# Substitutions in a nanobody against RelB

How does a binder grip a surface where hydrophobic side chains lie among lysines, arginines and exposed backbone? It has to cover the oily parts without stranding the polar groups beside them. That is the problem posed by this site on the bacterial addiction module antitoxin RelB.

Target sequence: MSFTISYHETVVKQDIPKLSKSDREQIRHAIETKLTESPEVFGKPLRRSLKGYRKLRVGDYRVIFRIEGSIVKILVIQHRSVVYKKTDQRLAA

Starting nanobody: QVQLVESGGGLVQPGGSLRLSCAASGFTSLDFFPSYMGWFRQAPGQGLEAVAAIFIYDGNTYYADSVKGRFTISRDNSKNTLYLQMNSLRAEDTAVYYCAALAGSWSGNPDEFDYWGQGTLVTVSS

Here is the predicted structure of the unmutated complex.
Amino acid sequence: MSFTISYHETVVKQDIPKLSKSDREQIRHAIETKLTESPEVFGKPLRRSLKGYRKLRVGDYRVIFRIEGSIVKILVIQHRSVVYKKTDQRLAA
Amino acid sequence: QVQLVESGGGLVQPGGSLRLSCAASGFTSLDFFPSYMGWFRQAPGQGLEAVAAIFIYDGNTYYADSVKGRFTISRDNSKNTLYLQMNSLRAEDTAVYYCAALAGSWSGNPDEFDYWGQGTLVTVSS
């Protein structure tokens, strides 16, 4: 493993508590297998107002994160239908 | 690995009190930290019953009707420890009590809980 995962406070308090069992199992597995080893390969770069962030697709969910050194900082875990709105809200705060 | 360890069970007379504790440990940076913790019980020959639960981040609580006003769930965030204060105990409270944790949404179904302790026996008897 070459990267440590860090969850933003709002992911812990708001995003994770909304996840069903099957969705959180899929999302945690994807973070563990993809973002701990190759976040630059599996994370698609975002543009415009979200430049510097990356997106991992997990079913109908999106994981928005940023790579800072050897740390993957998870900013948002949300359904694809609302993920960009939630990301914008968290960056504005 | 995540572990939940219950303590505080024992033998008590009707009308008495006990305080159960549950220490949670073993979370790594890859684990989703729990959003709910709760107490479940199983009496001999009976199914599993939800007793009380707490949403960690706002403190909202759930209680079974059979324990409302007698039992209080609480949590010490600094120690990552869950408590159940059980007052005015009755014979029908006799059961094995389990601590459990859930890192996600809860619809009221015990099967949604991700982590379970081994249980602590509470016996209410004269």

Every structure and binding effect here comes from computation, not experiment. Numbering runs sequentially along each chain and follows no antibody scheme. Residues belong to the nanobody unless marked as the target's. Each candidate is built from and compared with the reference, the best design so far.

## 1. A103E

A103, in the CDR3 loop, hydrogen-bonds through its backbone to target R24. Would you expect A103E to loosen the nanobody's hold?

Yes, the predicted hold loosens greatly, and no reliable pose emerges. Despite its complementary charge, glutamate may fit poorly where the loop runs so close to the target helix.

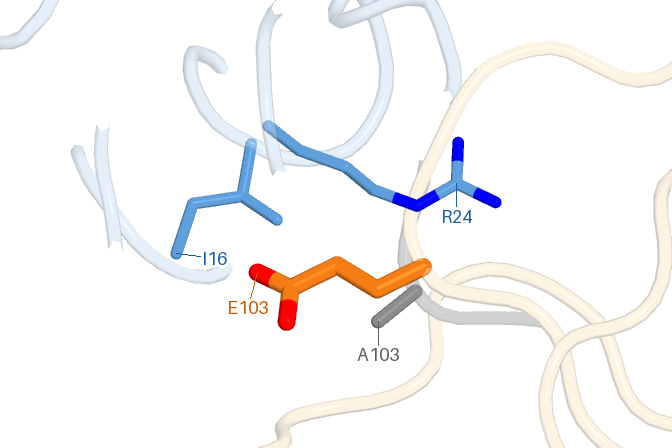
A103E is laid onto the earlier pose, with the old side chain gray, the new one orange, and target I16 and R24 blue. Dashes in these pictures mark polar contacts in a single prediction; the discussion ignores those that don't recur across predictions.

## 2. D31S

D31, in CDR1, only grazes target Y7. Suppose D31S were present: would the nanobody become a poorer binder?

No, it is predicted to be a better one and becomes the reference. S31 merely brushes target R28, but S29 now packs against target I5 and Y7 and makes a backbone hydrogen bond to the latter. The benefit may come from how the loop settles.

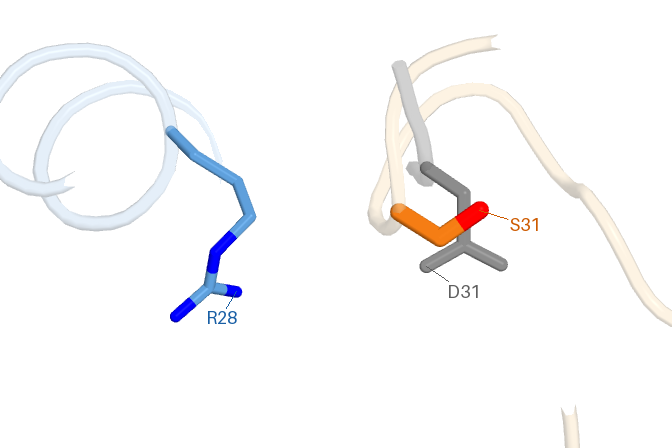
D31S is shown beside target R28.

## 3. S29N and S105N

S29 packs against and hydrogen-bonds to target I5 and Y7. S105, in CDR3, pairs its backbone with those of target P17 and L19, bonds again to the latter's backbone and rests against target K18. How would a version with S29N and S105N compare in affinity?

Its predicted affinity is far below the reference's, with no dependable pose. Asparagine may misalign the hydrogen bonds at either position.

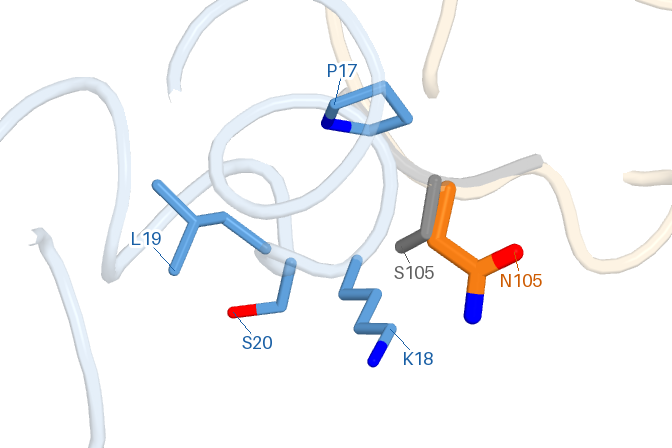
S105N is shown with target P17, K18, L19 and S20.

## 4. L30S and E112D

L30 in CDR1 lies against target E32, while the backbone of E112 in CDR3 bonds to target R24. Are L30S and E112D tolerated without loss of affinity?

No, much of the predicted affinity is lost. D112 keeps the backbone bond, but S30 only skims target T4, I5 and Y7. S29 loses both hydrogen bonds and its packing against target I5. This suggests a dislodged CDR1, although E112D may contribute.

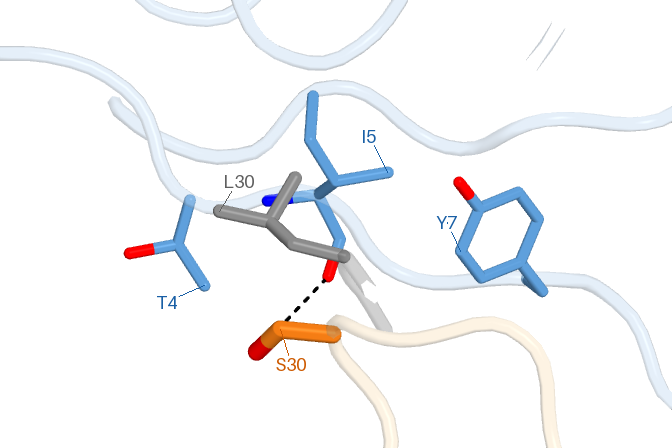
L30S is shown near target T4, I5 and Y7, with the old binder laid onto the new pose.

## 5. S31A and S105T

S31 brushes target R28, and S105 holds the backbone of target P17 and L19. What do S31A and S105T do to affinity?

They lower predicted affinity sharply and leave the pose uncertain. Threonine branches next to the backbone and could disturb the pairing, but its effect cannot be separated from alanine's.

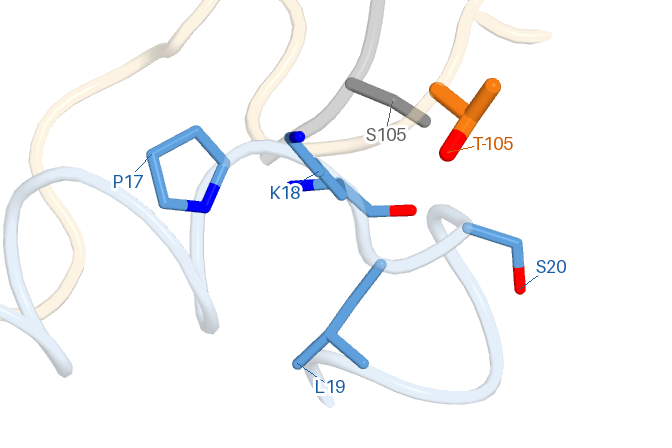
S105T is shown with target P17, K18, L19 and S20.

## 6. G104T

G104, in CDR3, lightly touches target I16, P17, L19 and R24. Would you expect G104T to loosen the hold?

Yes, the modelled hold is far looser, with no trustworthy pose. Glycine probably allows a close approach or a backbone shape that threonine cannot match.

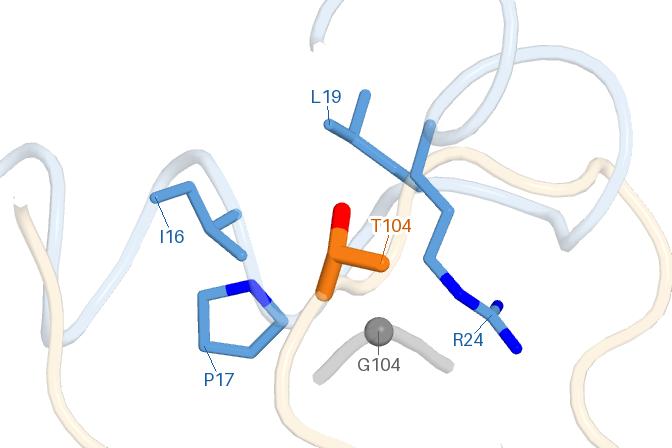
G104T is laid onto the earlier pose among target I16, P17, L19 and R24.

## 7. L30V and F33P

In CDR1, L30 rests against target E32 and F33 against target V12. Suppose L30V and F33P were present: would binding be poorer?

No, predicted binding improves, and both substitutions join D31S in the reference. V30 still meets target E32 and adds a backbone bond to target Y7, which S29 releases. P33 packs against target Y7 and V12, and F32 now reaches target I77. Proline may steady the loop, but neither substitution can be credited alone.

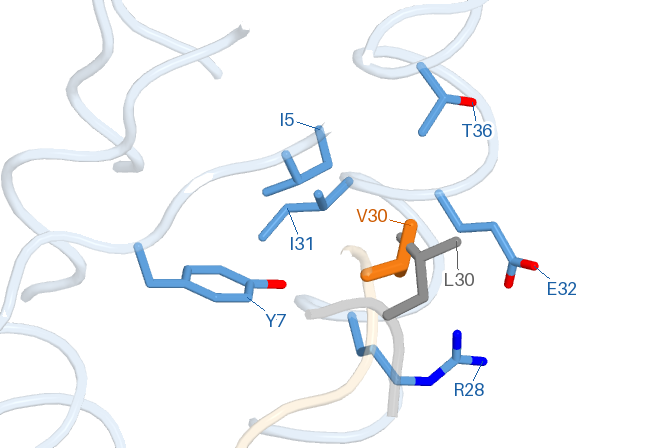
L30V is shown with target I5, Y7, R28, I31, E32 and T36.

## 8. S31M and S35W

S31 now grazes target Y7, and S35, also in CDR1, sits against target P17. Imagine a version differing only by S31M and S35W: how would its affinity compare?

Its computed affinity is much lower, and its placement is unresolved. Tryptophan may overfill the space beside target P17, though methionine could also be responsible.

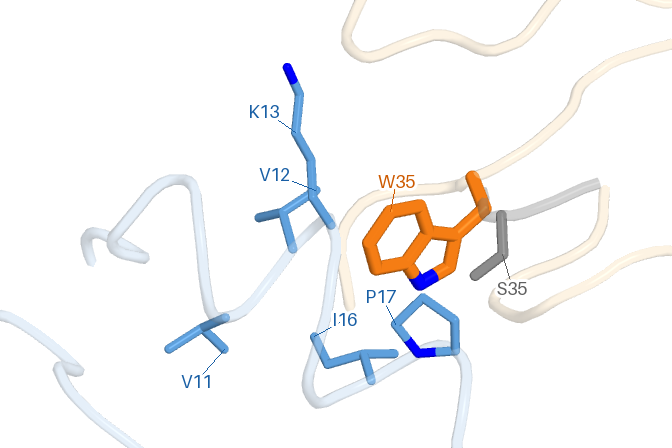
S35W is shown with target V11, V12, K13, I16 and P17.

## 9. S31F and F55I

S31 has little contact with target Y7, while F55 in CDR2 packs against target P17. Are S31F and F55I tolerated?

No, predicted affinity falls steeply, and no credible pose remains. Aromatic rings stack well on proline, so isoleucine may be a poor replacement. A bulky residue at 31 could also crowd CDR1.

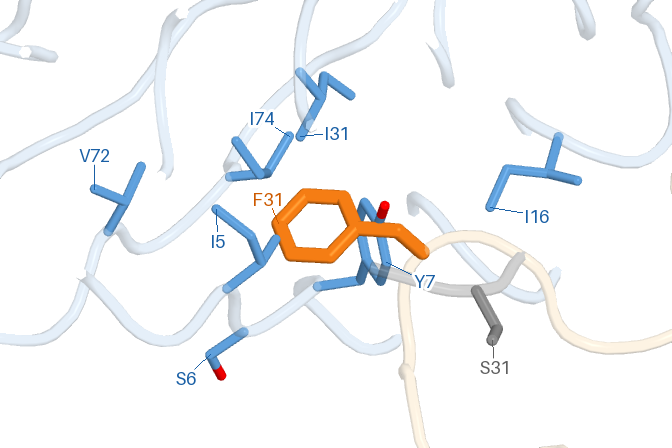
S31F is laid onto the earlier pose near target I5, S6, Y7, I16 and I31.

## 10. S29Y and S105P

S29 packs against target I5 and bonds to its backbone, while S105 pairs with target P17 and L19. What do S29Y and S105P do to affinity?

They greatly reduce predicted affinity, leaving no reliable pose. Proline lacks a backbone NH, which probably spoils the pairing, and tyrosine may be too long to bond as S29 does.

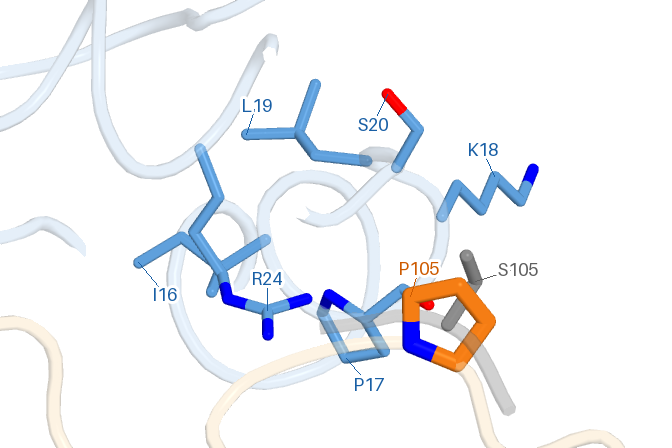
S105P is shown with target I16 through S20 and R24.

## 11. V30S and S105V

V30 meets target E32 and bonds through its backbone to target Y7, while S105 lies along target P17, K18 and L19. Would you expect V30S and S105V to loosen the hold?

Yes, the predicted hold weakens drastically, and the pose is uncertain. Both candidates with serine at 30 have fared badly, as have both with a β-branched residue at 105, so lost packing and a crowded backbone are each plausible.

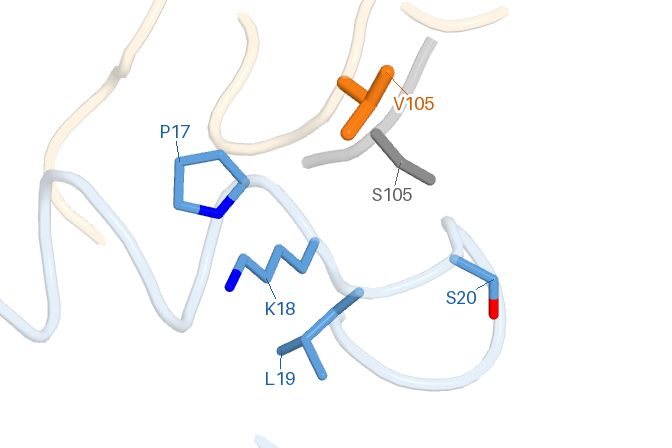
S105V is shown with target P17, K18, L19 and S20.

## 12. S31D and S105R

S31 skims target Y7, while S105 bonds to target P17 and L19 and touches target K18. Suppose S31D and S105R were present: would the nanobody be a poorer binder?

No, it is predicted to bind better and becomes the reference. The restored D31 forms a salt bridge with target R28, which V30 now also touches. R105 gives up serine's extra hydrogen bond but keeps the backbone pairing and packs against target K18 and S20. D114 also no longer sits near the like-charged target E25.

The altered CDR1 may now position aspartate better, while arginine, slender near its backbone, seems to preserve the pairing. Their separate contributions are unknown.

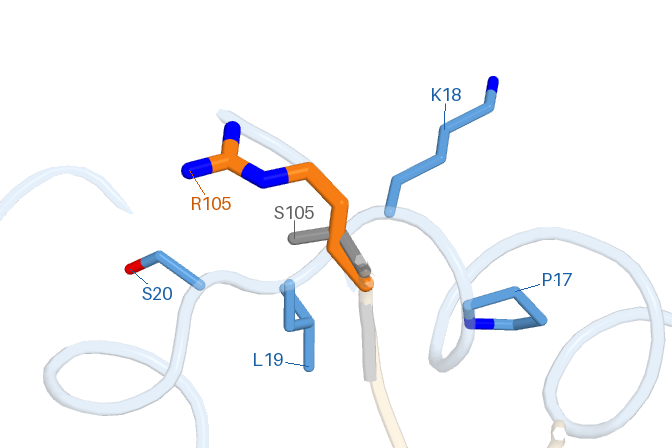
S105R is shown with target P17, K18, L19 and S20.

## 13. S29Y and L102K

S29 holds target I5, and L102 in CDR3 just reaches target R24. How would a version with S29Y and L102K compare in affinity?

Its expected affinity is far lower than the reference's, with no convincing pose. Tyrosine may disrupt the contact with the target strand, and lysine could be repelled by target R24.

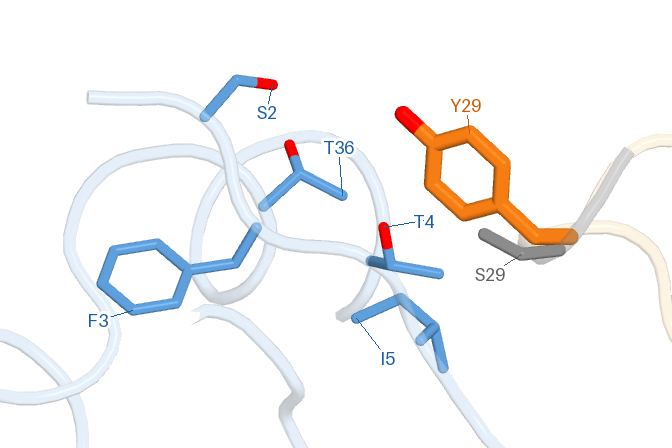
S29Y is shown with target S2, F3, T4, I5 and T36.

## 14. A103E and D114Q

Target R24 makes a hydrogen bond with the backbone of A103 and a salt bridge with D114, also in CDR3. Are A103E and D114Q tolerated without loss of affinity?

No, the predicted loss is large. E103 takes over the salt bridge, and Q114 hardly reaches the arginine. R105 gains packing against target P17, but S35 loses it, and F32 loses target I27 and I31. Moving the charge appears to unseat CDR1, and A103E is already harmful alone.

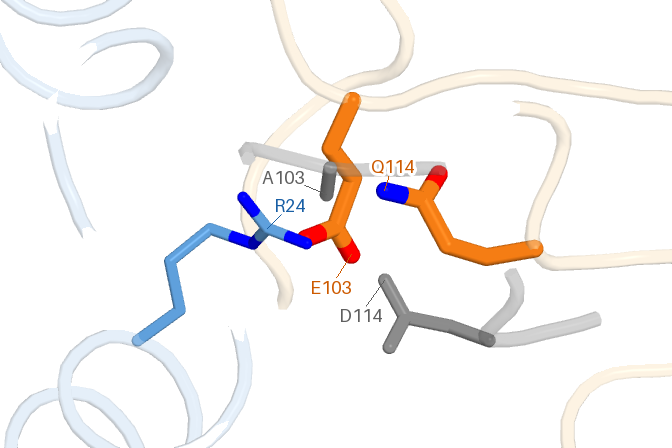
A103E and D114Q are shown around target R24.

## 15. F32Y and E112G

F32, in CDR1, nestles among target Y7, I16, R24, I27, R28, I31 and I77, while the backbone of E112 bonds to target R24. What do F32Y and E112G do to affinity?

They cut predicted affinity severely, and no dependable pose emerges. A hydroxyl may be costly to bury in this largely hydrophobic pocket, and glycine may slacken CDR3.

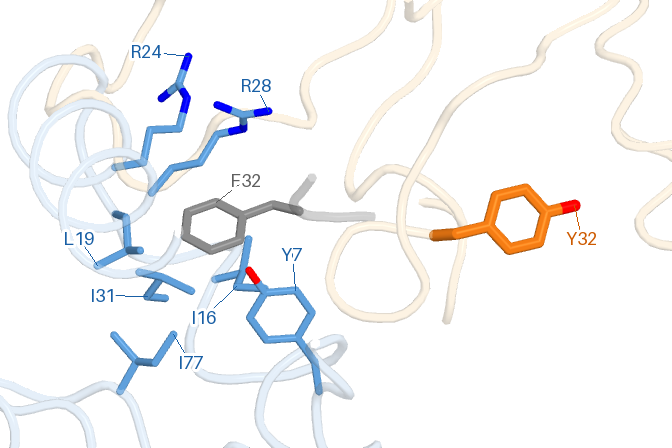
F32Y is laid onto the earlier pose among target Y7, I16, L19, R24, R28, I31 and I77.

## 16. E112G

E112 contacts target R24 through its backbone. Would you expect E112G alone to loosen the hold?

Yes, the predicted hold is far looser, with no reliable pose. The contacts do not explain this, since glycine could make the same bond, but added flexibility might. Because E112G is enough to cause a large loss, the effect of F32Y remains unknown.

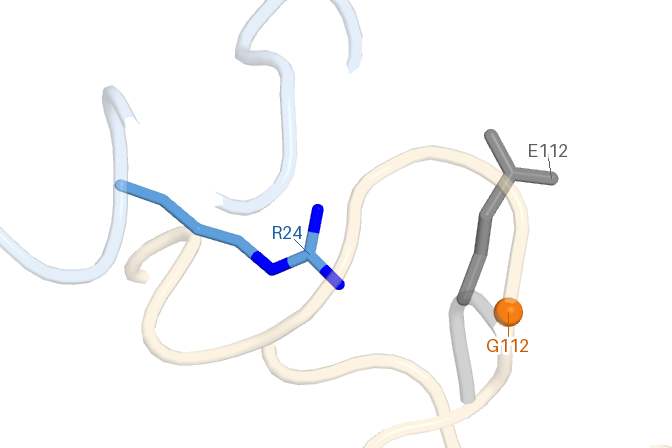
E112G is laid onto the earlier pose beside target R24.

## What the predictions favor

Candidate 12 is the best overall and is predicted to bind far better than the start. It differs by L30V, F33P and S105R, with position 31 back at aspartate.

Its sequence: QVQLVESGGGLVQPGGSLRLSCAASGFTSVDFPPSYMGWFRQAPGQGLEAVAAIFIYDGNTYYADSVKGRFTISRDNSKNTLYLQMNSLRAEDTAVYYCAALAGRWSGNPDEFDYWGQGTLVTVSS

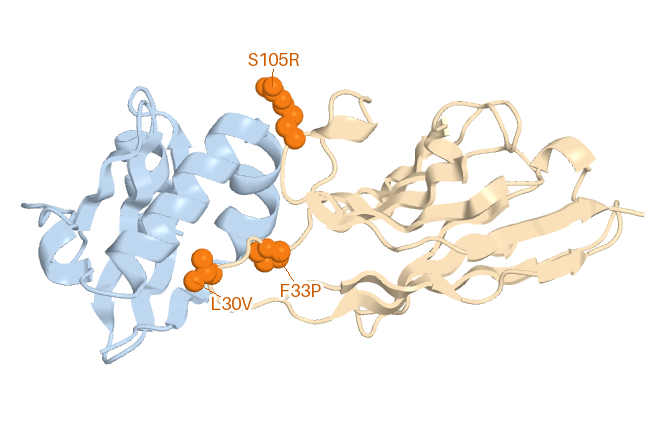
The final complex shows the target in pale blue and the nanobody in pale orange, with the L30V, F33P and S105R side chains as orange spheres.

In CDR1, the predictions favor phenylalanine at 32 in the target's hydrophobic pocket, flanked by the compact, nonpolar pair V30 and P33. A small hydrogen-bonding serine at 29 meets target I5, and aspartate suits 31 when it can reach target R28. S35 and the aromatic F55 cover target P17, while Y57, never varied, lies against target V12 and K13.

In CDR3, they favor close backbone contact: small A103 and G104, and serine or arginine at 105 paired with target P17 and L19. Acidic D114 and the backbones of A103 and E112 hold target R24, while the backbone of D111 meets target K21.

The clearest substitutions to avoid are A103E, G104T and E112G, each predicted to be very damaging alone. Paired substitutions argue less certainly against larger residues at 29 or 35, serine at 30, nonpolar residues at 31, loss of the ring at 55, lysine at 102, and asparagine, proline or β-branching at 105.